# A helical minibinder on a ParE-like toxin domain

The surface covered by the starting binder was a patchwork: a proline-rich loop near the target's N-terminus, a second loop with a phenylalanine next to a tryptophan, and a polar patch bearing a histidine and a glutamate. It belonged to a ParE-like toxin domain-containing protein from Cedecea sp. NFIX57, and the sequence shown may be just one domain of that protein. Nothing here was measured: every structure and every effect on binding was predicted.

Target sequence: MPRTNVVEAVPGLTLASPAPPACLSKANRQVMAFREGAHNYCQLKDRRQKGVLKINVGPFWRLFSRNNGESWVLMTHERYDTERKKKR

Starting minibinder, 91 residues: SVRQRLKNIAYLAADEIMEQFEGDPEAYRKIHKILSKALQRASASSSPRRMVRIFRDGLKEALKHAPEKQKKAFERIADKAIKKMEKVANQ

Computed backbone of the complex, before any changes:
């Protein structure tokens, strides 16, 4: 059976699923802004883990990091809701 | 896969629709809530034809909250998206 491969669009940004070019462009700009020190993210509450971050990319897409923004995964908002609830 | 292609069409259309309301916070809020739920429910469906039905129903409900100024653009985006999704679901 085919494996689902993570596609790295730029260093430190991967896609959980295909995204429209405009969405990917917005996501890239948000990651660059984060790396330059912008406060465009939300730190999620987690009793055991710091560095769980989210950036909104328009109304239906999310950038998600579990490593304090070292790397980001772009996903739909419904997938993000599932992913953020997984225990670590 | 067919389901992934359907998701891509629906999400692209929903993004385009929301752009029509960026200047209208009240309409934006109502339509965003409806489309978010429709996208989530459609994505959870294993049936391509049910995915299309769920998204179509969400679009119809959201349209009720579109001011007259944006209704025509909303309808055009929605119709184009549903026609594409129906073609994909019938493969």

Helix 1 of the binder reached target P18 and P20 through Q4 and L12, while K7 formed a salt bridge with target E78 and D15 a hydrogen bond with target W61. Binder Y11, A14 and M18 joined H32, L35 and L39 of helix 2 around target F60. The rest of the helix 2 face lay along target H77 and E78.

Each variant was built on the best design up to that point, called the reference, and compared with it. All substitutions were in the binder.

## Helix 2 and the polar patch

A first look at S36A suggested no change in predicted binding. The serine had made a backbone hydrogen bond with target H77, whereas alanine only grazed H77 and F60. That bond apparently contributed little, and the reference kept its serine.

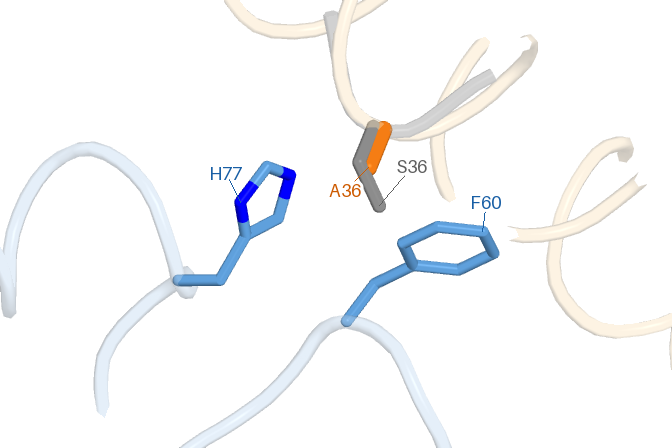
S36A beside target F60 and H77, with the old side chain in gray, the new one in orange and target residues in blue. These views use one predicted model apiece and draw its polar contacts as dashes; the text counts only contacts that most of the models share.

L39V was likely, relative to the reference, to be detrimental to binding. Leucine in helix 2 had rested against target F60 and H77, and the shorter valine held neither. Binder K7 also lost its salt bridge with target E78, Y11 its hydrogen bond to H77, and S43 its contact with E78. In this arrangement, leucine's reach may have helped seat its neighbors, and it was retained.

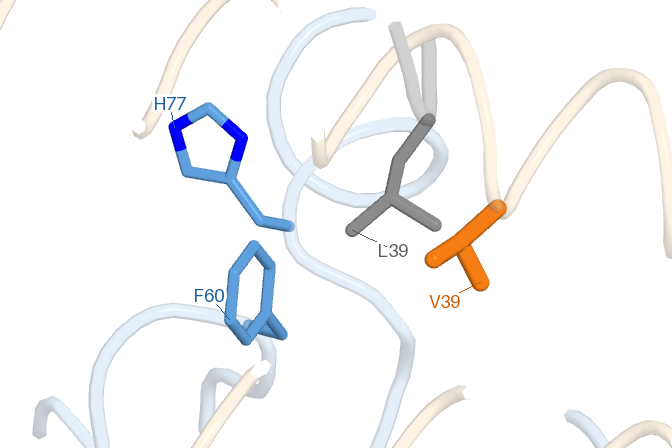
L39V with target F60 and H77.

Introduced together, K7E, L12Q and S36N were a predicted setback. Glutamate at position 7 gave up the salt bridge, as expected of an acid facing target E78, and glutamine at 12 lost leucine's contact with target P20. Asparagine at 36 did touch target F60 and hydrogen-bond to H77, but binder Y11 came away from H77 and D15 lost its bond to W61. The cost could not be assigned to any one substitution, and none was kept.

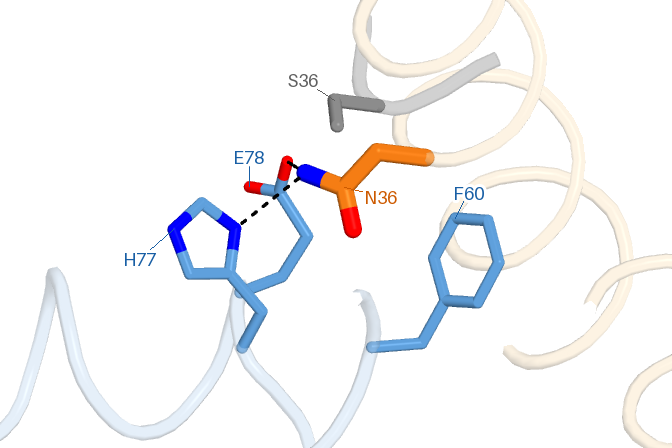
S36N near target F60, H77 and E78.

On assessment, Q40L seemed to hurt modelled binding. Glutamine in helix 2 had lain against target E78. Leucine touched both E78 and H77, while binder L39 lost contact with H77. A purely hydrocarbon side chain was probably a poor partner for this polar patch, and it was dropped.

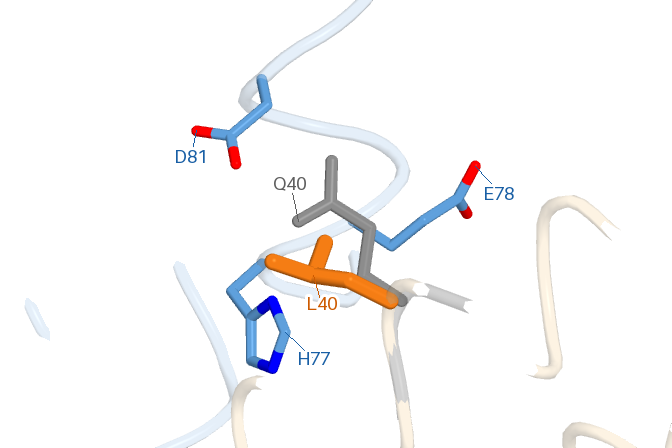
Q40L with target H77, E78 and D81.

Q40R was likely to be beneficial for binding compared with the reference. In place of glutamine's contact with target E78, arginine lay along H77 and formed a salt bridge with target D81. Its long, positively charged side chain plausibly suited the acidic surroundings in a way leucine could not. This variant became the reference.

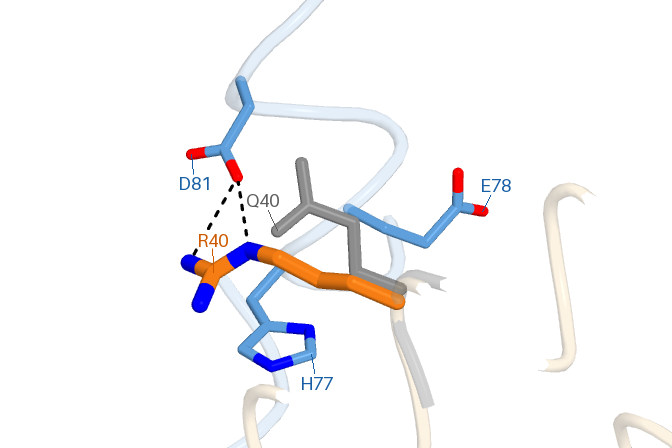
Q40R with target H77, E78 and D81.

Placed in this binder, S43G was a computed setback. Serine had sat against target E78, which glycine scarcely reached. Binder K7 also lost the contact and hydrogen bond it had with target T76 in the reference, and D15 lost its bond to W61. Glycine's flexibility may have loosened helix 2, so serine stayed.

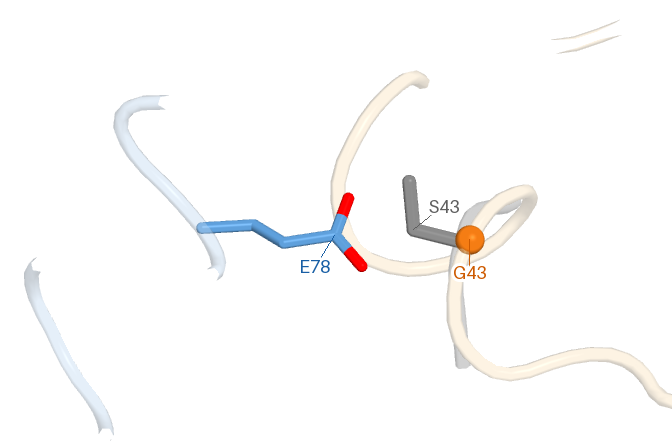
S43G beside target E78.

## Helix 1 along the target's loops

A check of D15E suggested weaker predicted binding. Aspartate had hydrogen-bonded to target W61, whereas glutamate leaned on F60 instead, and binder K7 lost its hold on target T76. The charge was unchanged, so the extra methylene probably misplaced the carboxylate for this particular pose. The substitution was set aside.

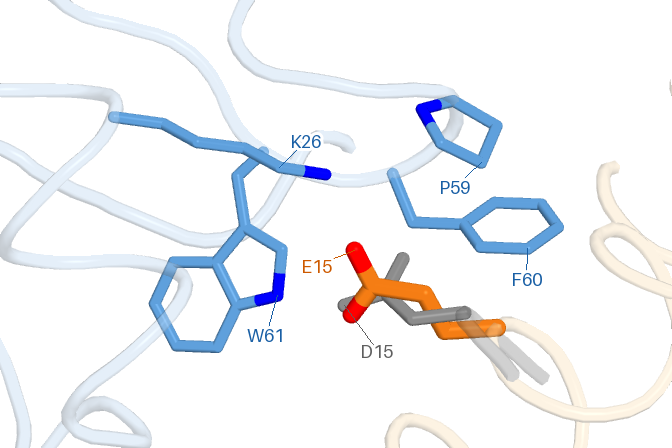
D15E among target K26, P59, F60 and W61.

K7Y was likely, relative to the reference, to be highly beneficial for binding. Lysine had been tied to target T76 and E78 by a hydrogen bond and a salt bridge. Tyrosine lay against target P20 instead, and the binder shifted on the surface. Binder N8 now touched target P21 and hydrogen-bonded to the backbone of A22, while Y11 gained P20 and gave up F60, T76 and its bond to H77.

Aromatic rings pair well with proline rings, and the gain probably came from both that pairing and the new seating of helix 1. Glutamate at position 7 had also given up the salt bridge, but had found no contact in return. The tyrosine variant became the reference.

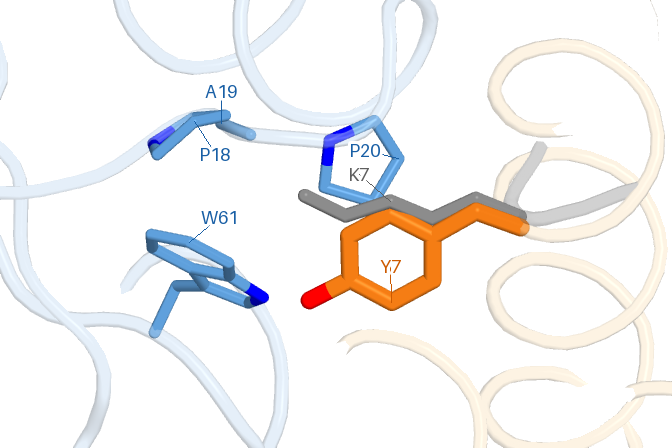
K7Y with target P18, A19, P20 and W61, the earlier binder being superposed on the variant's pose.

## Around the P59–F60 loop

Introduced into helix 2, H32F was a setback for predicted binding. Both rings contacted target P59, F60 and H77, but only histidine could hydrogen-bond to the backbone of P59. A new bond between binder S36 and target E78 apparently did not compensate. The polar ring seemed to matter here, and histidine was kept.

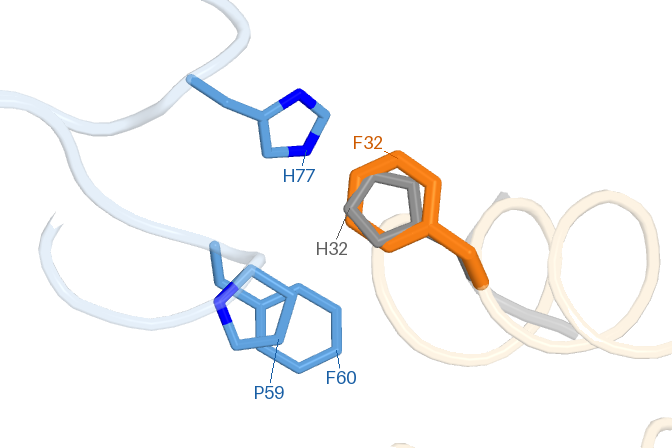
H32F against target P59, F60 and H77.

Evaluated together, Y11M, M18W and L39N seemed to hurt predicted binding severely. In the reference, Y11 had touched target P20, A22, C23 and W61, M18 had covered P59 and F60, and L39 had met F60. The variant could not be placed reliably on the target, so its contacts could not be read. Removing a ring, adding bulk and making a hydrophobic site polar could each have contributed. All three were discarded.

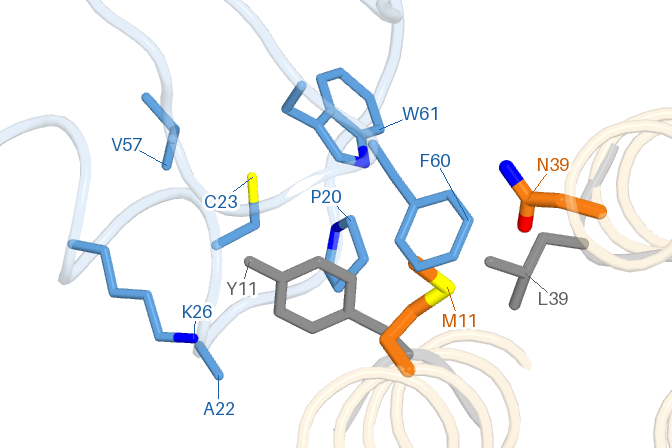
Y11M and L39N, with the variant superposed on the reference's pose, near target P20, A22, C23, K26, V57, F60 and W61.

The combination of A14T, Y28W and L35V was likely to be strongly detrimental to binding. Positions 14 and 35 still touched target F60, and tryptophan at 28 rested on target P59, which tyrosine had only brushed. These contacts did not explain the result. Threonine and valine branch close to the backbone and suit helices less well than the residues they replaced, but that remained a conjecture. The reference was unchanged.

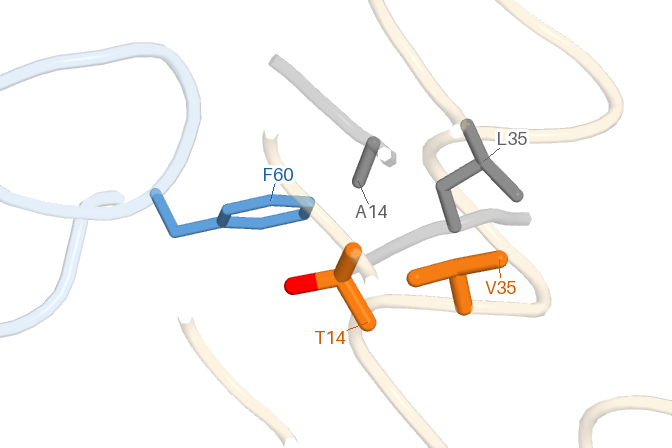
A14T and L35V beside target F60.

## The helix 1 face and its surroundings

Introduced as a set, Q4E, D15E and K84E were a predicted improvement. Glutamate at 4 settled against target P21, which glutamine had only skimmed. Glutamate at 15 kept the salt bridge with target K26 and the contact with P59 that aspartate had in the shifted pose, and added F60. Binder Y11 gained a hydrogen bond to K26. Position 84, in helix 4, had no lasting target contact before or after.

All three were carried forward, with no way to credit one alone. D15E had been unfavorable earlier, when the aspartate bonded to target W61. It now had a different partner and two accompanying substitutions, so the earlier result did not necessarily apply.

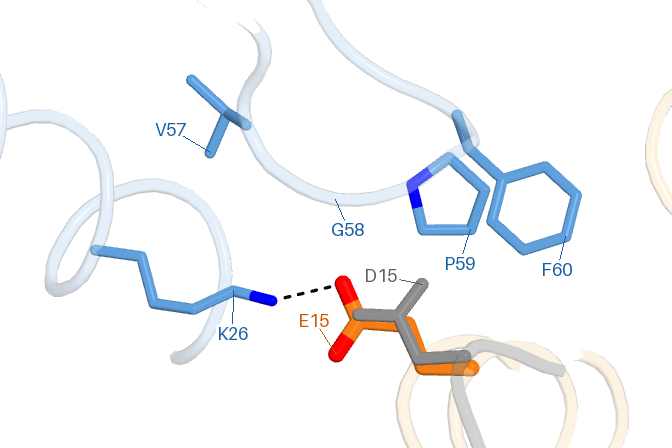
D15E with target K26, V57, G58, P59 and F60.

A look at Y11H suggested a large loss of predicted binding. Tyrosine had spanned target P20, A22, C23, K26 and W61. Histidine kept P20 and W61, even hydrogen-bonding to the latter, but let go of the rest. Binder E4, Y7 and N8 lost contacts with target P21, A19 and P20, respectively. The smaller, more polar ring probably failed to anchor helix 1, and tyrosine remained.

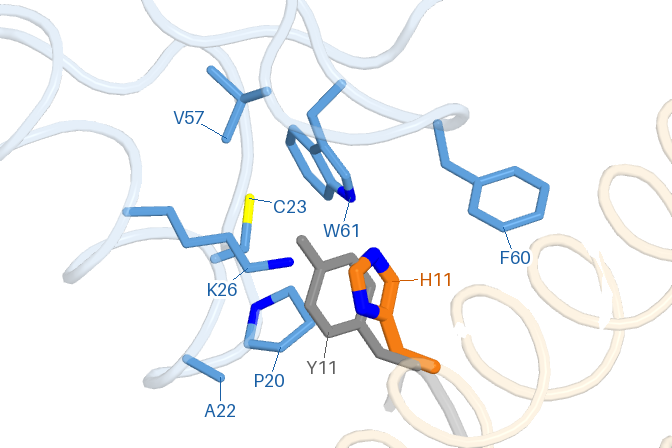
Y11H among target P20, A22, C23, K26, V57, F60 and W61.

L12R was likely, relative to the reference, to be detrimental to binding. Leucine and arginine both rested on target A22, so the contacts offered no explanation. A positive charge may have been unwelcome near this small hydrophobic residue and target K26. Arginine was not adopted.

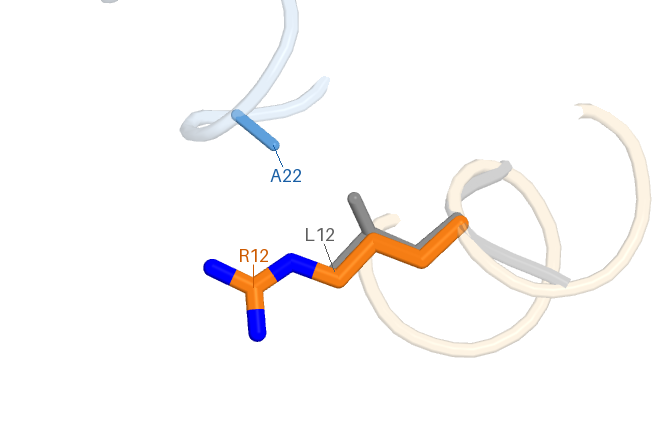
L12R beside target A22.

At the same position, L12V was a neutral change for modelled binding. Valine made only glancing contact with target A22, where leucine had rested fully. Alongside the arginine result, this suggested that nonpolar character mattered more than a snug fit. The reference kept leucine.

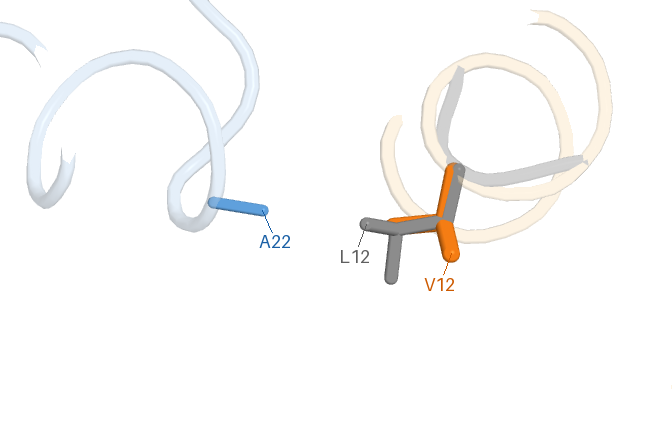
L12V beside target A22.

On assessment, Y11F seemed neutral for predicted binding. Phenylalanine retained target P20, A22, C23 and W61 but lost tyrosine's contact and hydrogen bond with K26, and binder N8 slipped off P20. Since histidine had fared so poorly, the large hydrophobic ring appeared to matter more than the hydroxyl. Tyrosine was left in place.

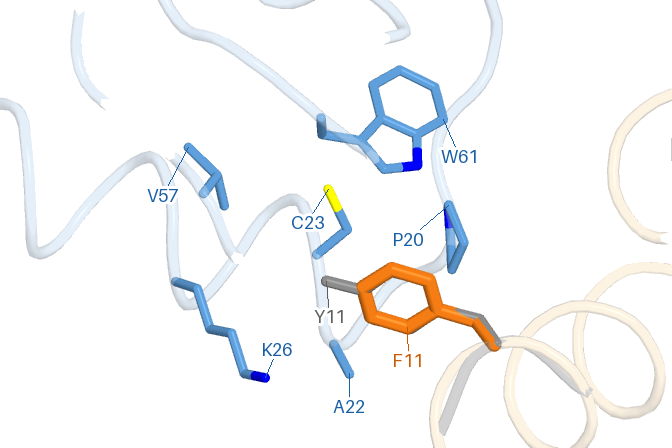
Y11F among target P20, A22, C23, K26, V57 and W61.

N8L was likely to be strongly detrimental to binding compared with the reference. Asparagine had nestled against target P20 and P21 and hydrogen-bonded to the backbone of A22. Leucine could not make that bond and only skimmed those residues. Binder E4, Y7 and Y11 also lost P21, A19 and A22, respectively. The amide probably held helix 1 in register with the target, and it was retained.

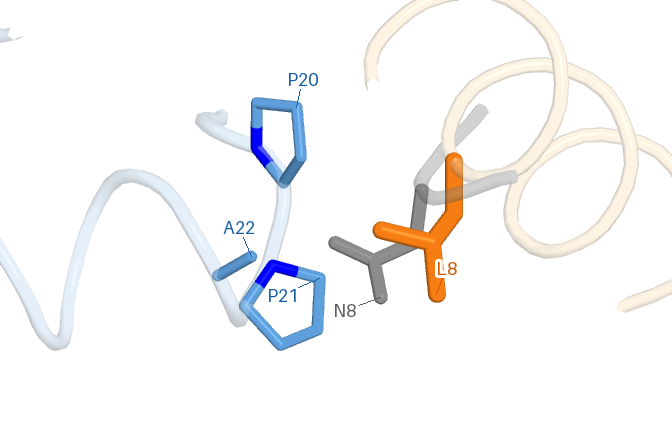
N8L with target P20, P21 and A22.

Introduced into the current reference, L39V was a neutral change for predicted binding. Valine again lost target F60, and binder N8 lost P20, but Y7 gained a hydrogen bond to the backbone of target P18 and S36 gained one to E78. The same substitution had been costly in the starting design, where leucine also touched H77. The shifted pose seemed to depend less on it, though the reference kept leucine.

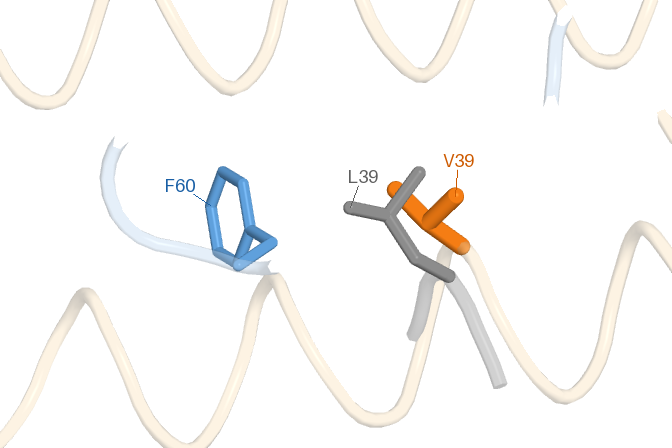
L39V beside target F60.

## What this surface asks of a binder

The best design carried Q4E, K7Y, D15E, Q40R and K84E. It was predicted to bind far better than the starting design, with a confidently modelled interface.

Final sequence: SVRERLYNIAYLAAEEIMEQFEGDPEAYRKIHKILSKALRRASASSSPRRMVRIFRDGLKEALKHAPEKQKKAFERIADKAIKEMEKVANQ

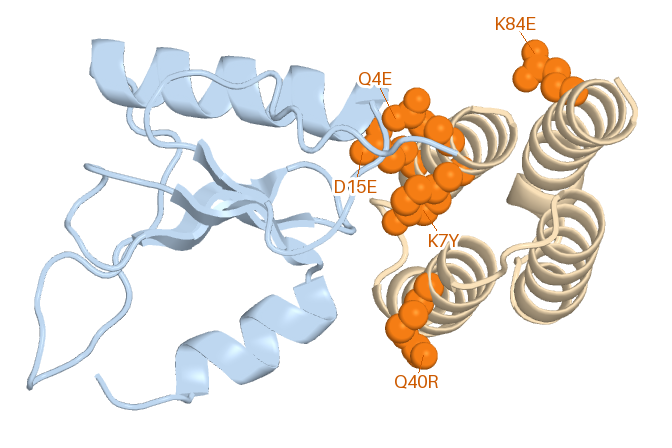
The whole final complex, with the target in pale blue, the binder in pale orange and the side chains that differ from the start as orange spheres.

The predictions favored a helix 1 seated along the target's proline-rich stretch. That meant tyrosine at binder position 7 against target A19 and P20, asparagine at 8 bonded to the backbone of A22, and tyrosine or phenylalanine at 11 reaching across to W61. Position 12 accepted leucine or valine, and an acid at 15 paired with target K26.

Around target P59 and F60, the predictions favored keeping binder A14, M18 and L35, although these were only ever changed in groups, and a histidine at 32 to bond with the loop's backbone. They also favored arginine at 40, whose salt bridge was with target E78 in the final complex and with D81 earlier. Position 36 tolerated alanine in the starting pose, and 39 tolerated valine only in the later one.

The choices to avoid, on these predictions, were above all leucine at 8 and histidine at 11, followed by arginine at 12, phenylalanine at 32 and, at least in the earlier pose, leucine at 40 and glycine at 43.